The target was peroxiredoxin from Gammaproteobacteria.

Target sequence: MSILIETEREGMLRQRIVFNDHDALYADAPASVGGDESAPDPHDYFDISLATCKALTLMMYARKQEMPLDGVSIRITRDSSDERDGQYRLQVDIGLIGDLGAQARDRLLEVADQCPIHRLMTSGQVEIETRAHLGGA

Starting antibody Fv, numbered sequentially along each chain: VH: QVQLVQSGAEVKKPGASVKVSCKASGYNFTKSDNNWMRQAPGQGLEWMGWISSDLGYPKYADKFQGRVTFTLDTSISTAYMELSRLRSDDTAVYYCARQPGDRGPFDYWGQGTLVTVSS VL: DVVMTQSPLSLPVTLGQPASISCRSSQSLVNNVGKNLLHWYLQKPGQSPQLLIYKASNRASGVPDRFSGSGSGTDFTLKISRVEAEDVGVYYCMQSLESPLTFGQGTKLEIK

The predicted pose of the binder on its target:
Amino acid sequence: MSILIETEREGMLRQRIVFNDHDALYADAPASVGGDESAPDPHDYFDISLATCKALTLMMYARKQEMPLDGVSIRITRDSSDERDGQYRLQVDIGLIGDLGAQARDRLLEVADQCPIHRLMTSGQVEIETRAHLGGA
Amino acid sequence: QVQLVQSGAEVKKPGASVKVSCKASGYNFTKSDNNWMRQAPGQGLEWMGWISSDLGYPKYADKFQGRVTFTLDTSISTAYMELSRLRSDDTAVYYCARQPGDRGPFDYWGQGTLVTVSS
Amino acid sequence: DVVMTQSPLSLPVTLGQPASISCRSSQSLVNNVGKNLLHWYLQKPGQSPQLLIYKASNRASGVPDRFSGSGSGTDFTLKISRVEAEDVGVYYCMQSLESPLTFGQGTKLEIK
């Protein structure tokens, strides 16, 4: 499986994202570096990957355990003001919708921190190899 | 048939520790949570906390934090409660109870374990 | 912590007569889908507690239909339509909406 990124218009910052056979998604840069803010930036996609991981993990866990979780709502707030010093702070607020009590909420909160992307971001080892060539990827 | 069988009564001195077992049968142990309650002589019920049977993650009521430990042995479908630095006011009957997967109330309780703390 | 207050604390009843027990919580026990997370237990003399009513009004399996629960929000009632000798014991309400889980003080039901 692969993800393809291509510049949408020659010399411009906006990128087209293609994966599987689905419709394209887009990325753009913030105005502070000359982008149009027409689509999420790379930090937005980084944060989205965590939020979607937690949401799917919660729904899958609840289905497996036959818990009455009807849905989730996740809000992420970013504080990247110290990113150059190696500090990237995310506050994750999870709304749980369902016939749940205190223990179910506590259990689901614990499960949310066990999602694979959370583990990768906090304690994972990621190997990245970058290669360049002329033409399409 | 769902059943929770606890270990027998214990007599302890102040400052000691006690470990109570709760062996489950008749259901999928990993699909339910284990709750612990106690009841001092002539008193009401008090919730001590719980542990998830599939995750092994305990939560303790603040009153017991730092003195109580919940553990599991899933290979024998058994939950454990250990209470340390015992005091005379820890004299009580200790109960385990099952909380089923829909996170309802405690539908099955163990028979209780009397722990007596005296000098 | 959610405080659960039962009344009366002692309830002498004549066999065959109705009984009613009140439970009041210091805050609403309604979850975000409208269910009341209030439960009733009976502890017969010398026995472990047993579940009677869950989520305010649902009888547990094997519980006789002379037991019924009602109420919403902060005020809840357990009713026994005709008290039998086997109904003797201490009745507890419990809430499961907020941690820590908390019980009422108990209501001791006795036959006159």

All structures were predicted, and each outcome came from comparing computed interfaces rather than from measurement.

The first trial, light-chain Glu98→Arg, was predicted to be harmful relative to the starting design, which remained the template (the best design so far). Glu98 had formed a salt bridge with target Arg105, and the variant could not be placed reliably. Setting one positive charge against another was the likely problem.

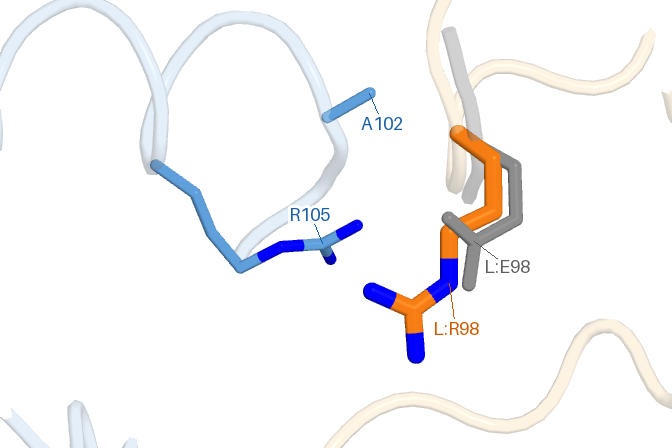
Light-chain Glu98→Arg laid onto the template's pose, with the old side chain gray, the new one orange, and target Ala102 and Arg105 blue. In every panel, a dashed line is a polar contact in that particular model; the discussion ignores those that don't recur across predictions.

Light-chain Val33→Ile + Lys35→Asn was predicted to be harmless but brought no gain, so the template stood. Ile33 rested against target Gly98 and Asp99 as valine had. Asn35 kept lysine's contact with Asp99 and added a hydrogen bond, perhaps offsetting the lost positive charge.

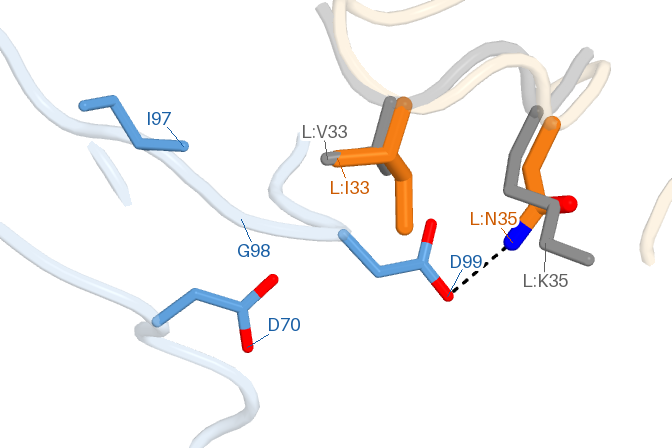
Light-chain Val33→Ile + Lys35→Asn with target Asp70, Ile97, Gly98 and Asp99.

The calculation was indifferent to light-chain Lys55→Arg, which was not kept. Both side chains formed a salt bridge with target Asp99, suggesting that either cation could serve. An extra contact between heavy-chain Leu55 and target Val111 brought no evident benefit.

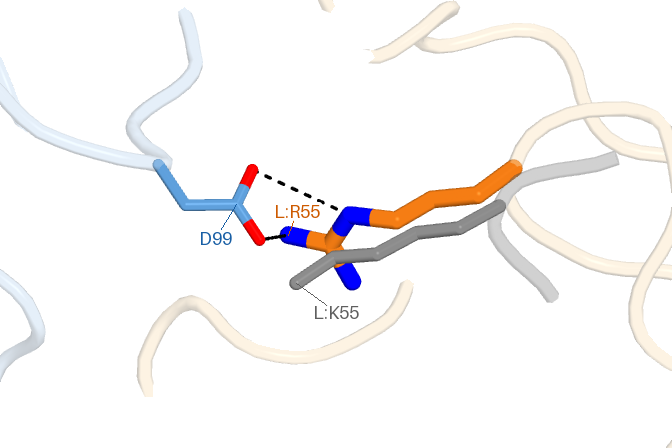
Light-chain Lys55→Arg beside target Asp99.

Light-chain Asn31→Asp was disfavored by the calculation and dropped. Asn31, in CDR-L1, had hydrogen-bonded to target Asp99, whereas the variant had no dependable binding geometry. Aspartate has nearly the same shape, but it removed the amide donor and probably repelled the target's carboxylate.

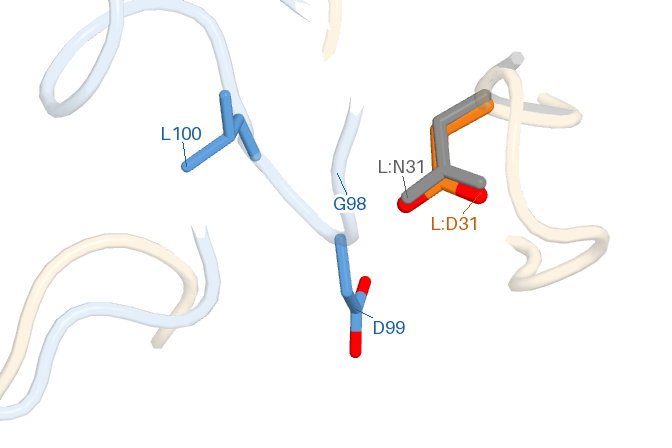
Light-chain Asn31→Asp with target Gly98, Asp99 and Leu100.

Light-chain Ser99→Val came out as neutral in the calculation, leaving the template unchanged. Serine had grazed target Ala102 and Asp106, and valine grazed only Ala102. Gains and losses elsewhere may have cancelled: among them, heavy-chain Lys59 gained a salt bridge with target Asp106, while light-chain Leu97 lost its backbone hydrogen bond to target Ala102.

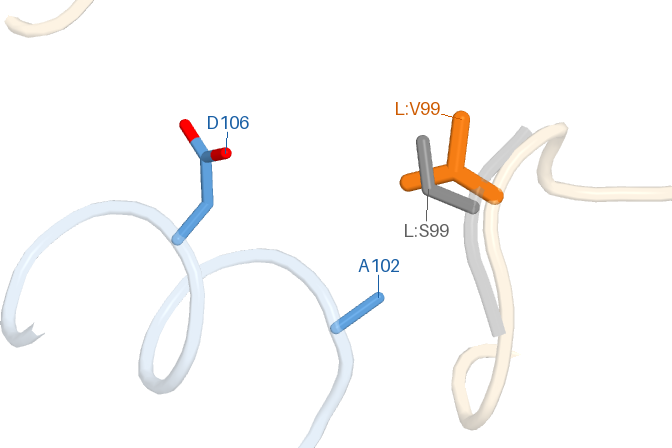
Light-chain Ser99→Val near target Ala102 and Asp106.

Heavy-chain Trp50→Gly was predicted to be harmful and was discarded. This CDR-H2 tryptophan had lain against Gln103 and Arg107, one turn apart on a target helix. Without it the antibody's placement was uncertain, presumably because glycine offered nothing to replace the broad indole surface.

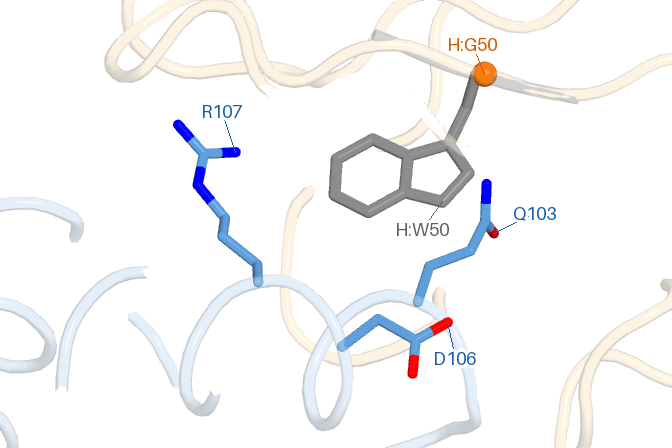
Heavy-chain Trp50→Gly laid onto the template's pose, with target Gln103, Asp106 and Arg107.

Heavy-chain Gln99→Tyr was favored by the calculation and entered the template. At this CDR-H3 position, glutamine had hydrogen-bonded to target Gln103, and tyrosine packed against that residue instead. A rigid ring may have covered the target side chain well enough to outweigh a hydrogen bond that had to compete with water.

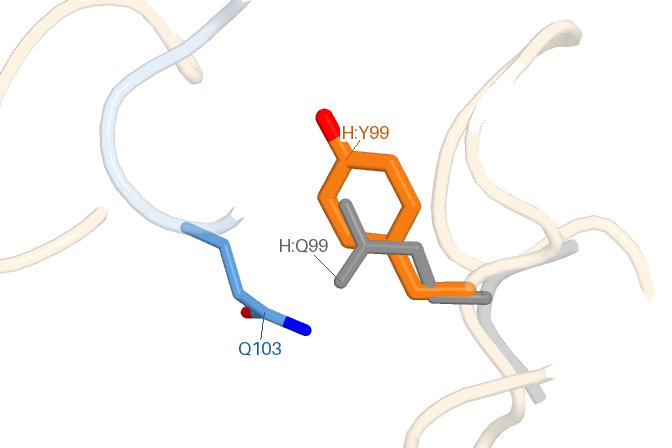
Heavy-chain Gln99→Tyr beside target Gln103.

Next, light-chain Leu97→Glu + Glu98→Tyr was predicted to be helpful, and both substitutions were carried forward. The salt bridge to target Arg105 moved along CDR-L3 from position 98 to 97. Glu97 retained leucine's backbone hydrogen bond to Arg105 but lost the one to target Ala102, which Tyr98 only brushed. Light-chain Asn31 also gained a hydrogen bond to the backbone of target Leu100. The acid may have been better placed at 97, although neither substitution was tested alone.

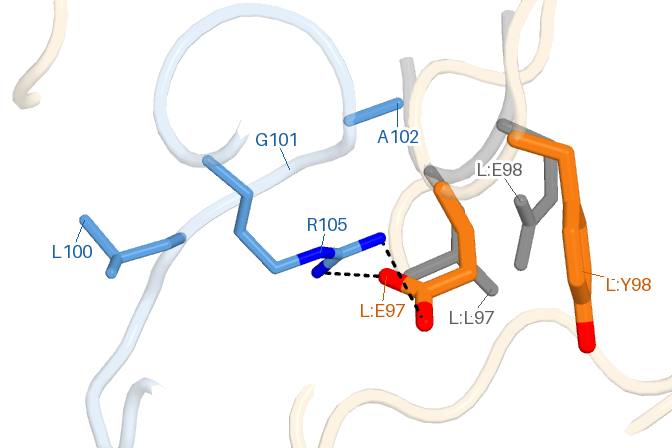
Light-chain Leu97→Glu + Glu98→Tyr with target Leu100, Gly101, Ala102 and Arg105.

Light-chain Lys55→Met was strongly disfavored, so lysine stayed. The CDR-L2 salt bridge to target Asp99 could no longer form, and no trustworthy arrangement of the complex emerged. Since methionine is about lysine's size and arginine had been tolerated, the positive charge appeared to be what mattered.

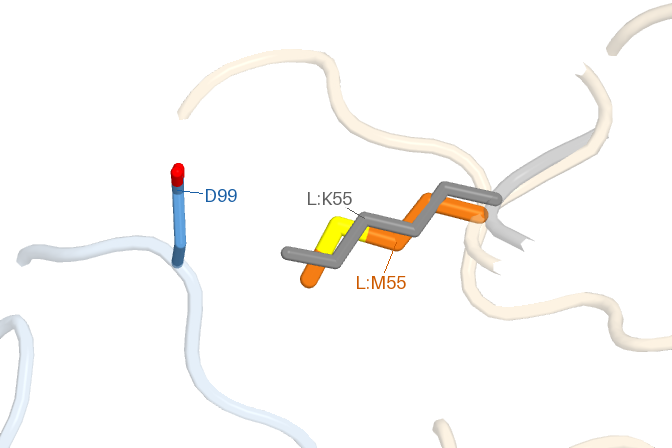
Light-chain Lys55→Met beside target Asp99.

Light-chain Asn31→His was predicted to be very harmful and was rejected. In the template, Asn31 hydrogen-bonded to both target Asp99 and the backbone of target Leu100; the variant could not be positioned with confidence. Histidine can also form hydrogen bonds, but its larger ring probably fitted this loop less well than the compact amide.

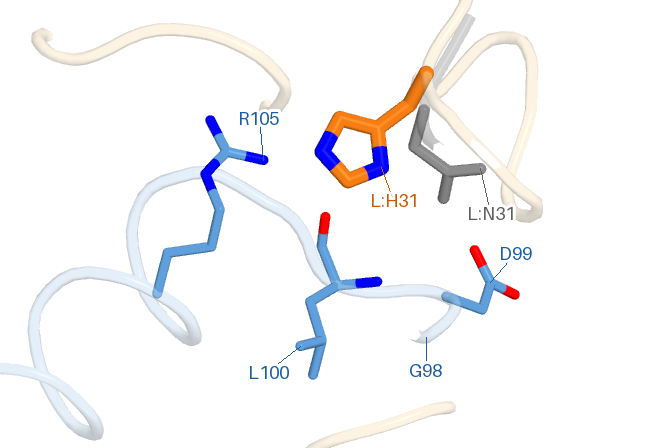
Light-chain Asn31→His with target Gly98, Asp99, Leu100 and Arg105.

With heavy-chain Gly101→His, the calculation favored the variant, which became the template. Glycine had made only glancing contact with target Pro68. Histidine reached from CDR-H3 to hydrogen-bond with target Gln65 and Arg107 and lie against the latter, plausibly filling unused space between two helices. Neighboring heavy-chain Asp102 came up against target Glu66, a like-charge pairing that did not erase the gain.

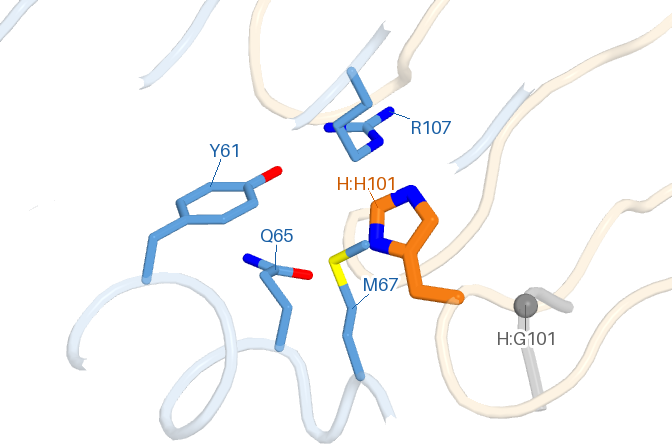
Heavy-chain Gly101→His among target Tyr61, Gln65, Met67 and Arg107.

Heavy-chain Asn35→Tyr was heavily disfavored and set aside. Asn35, hydrogen-bonded to target Gln103 at the start, by now scarcely reached it. Tyrosine packed against Gln103, and heavy-chain Tyr57 gained a hydrogen bond to target Gln114. These added contacts did not explain the large loss.

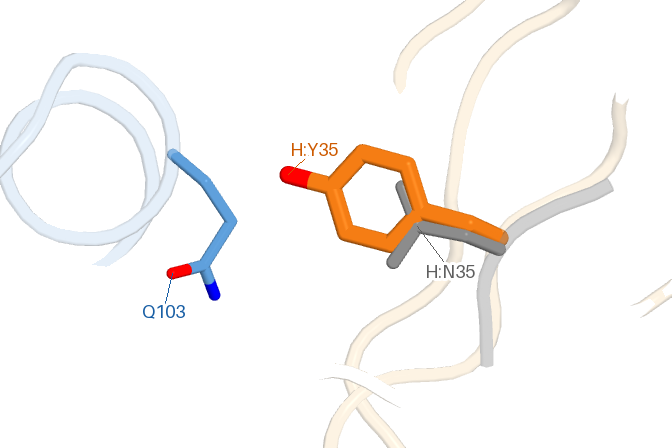
Heavy-chain Asn35→Tyr beside target Gln103.

Heavy-chain Pro58→Ala + light-chain Glu97→Leu was predicted to be harmful, and neither was adopted. Position 58 had no consistent target contact with either residue. Leu97 kept the backbone hydrogen bond to target Arg105 but gave up the salt bridge. Among other shifts, light-chain Asn31 lost its bond to target Leu100, and heavy-chain His101 packed against target Met67 instead of Arg107. The missing salt bridge was a plausible cause, though an effect of removing proline could not be excluded.

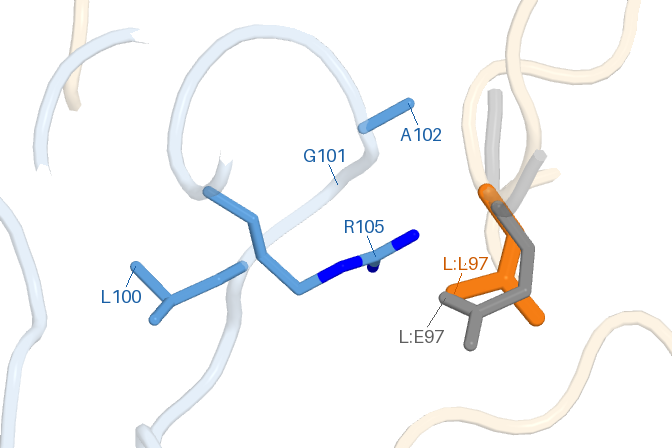
Light-chain Glu97→Leu with target Leu100, Gly101, Ala102 and Arg105.

Heavy-chain His101→Phe + light-chain Glu97→Leu was disfavored by the calculation, and the template held. Phenylalanine lay against target Met67, Ala104 and Arg107 but lacked histidine's hydrogen bonds. Leu97 regained the backbone bond to target Ala102 and lost the salt bridge to Arg105, while light-chain Asn31 again released target Leu100. Nonpolar side chains seemed a poor exchange for these polar interactions, but the cost could not be divided between the substitutions.

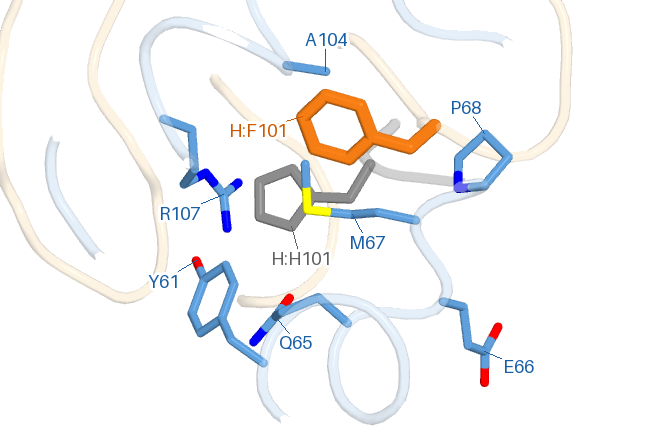
Heavy-chain His101→Phe with target residues including Gln65, Met67, Ala104 and Arg107.

The best design carried heavy-chain Gln99→Tyr + Gly101→His and light-chain Leu97→Glu + Glu98→Tyr. It was strongly favored over the start, and its interface was predicted with moderate confidence.

Final sequence: VH: QVQLVQSGAEVKKPGASVKVSCKASGYNFTKSDNNWMRQAPGQGLEWMGWISSDLGYPKYADKFQGRVTFTLDTSISTAYMELSRLRSDDTAVYYCARYPHDRGPFDYWGQGTLVTVSS VL: DVVMTQSPLSLPVTLGQPASISCRSSQSLVNNVGKNLLHWYLQKPGQSPQLLIYKASNRASGVPDRFSGSGSGTDFTLKISRVEAEDVGVYYCMQSEYSPLTFGQGTKLEIK

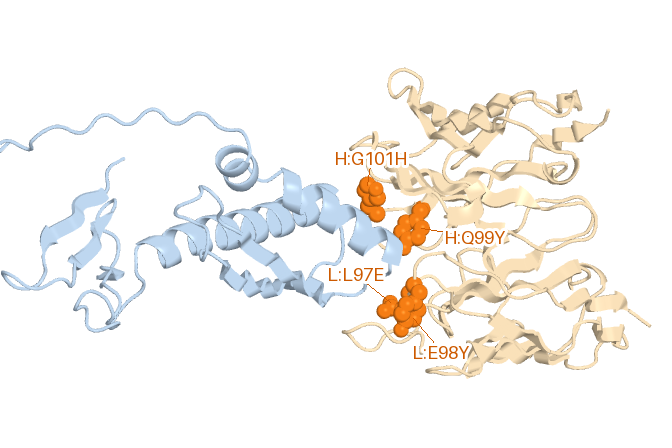
The whole final complex, with the target pale blue, the binder pale orange and the side chains that differ from the start as orange spheres.

Along the target loop around Asp99, the predictions favored a positive side chain at light-chain 55 and a small, neutral amide at light-chain 31. On the adjoining helix, they favored aromatic rings at heavy-chain 50 and 99 against target Gln103, and an acid facing target Arg105, apparently best at light-chain 97. At heavy-chain 101 they preferred a hydrogen-bonding ring reaching target Gln65 and Arg107. Heavy-chain Asp33 and Asp54 also formed salt bridges with Arg107 but were never varied.

The substitutions tried at light-chain 33, 35 and 99 made little difference. The predictions argued against aspartate or histidine at light-chain 31, losing the charge at light-chain 55, arginine at light-chain 98, removing the ring at heavy-chain 50, and a bulky tyrosine at heavy-chain 35.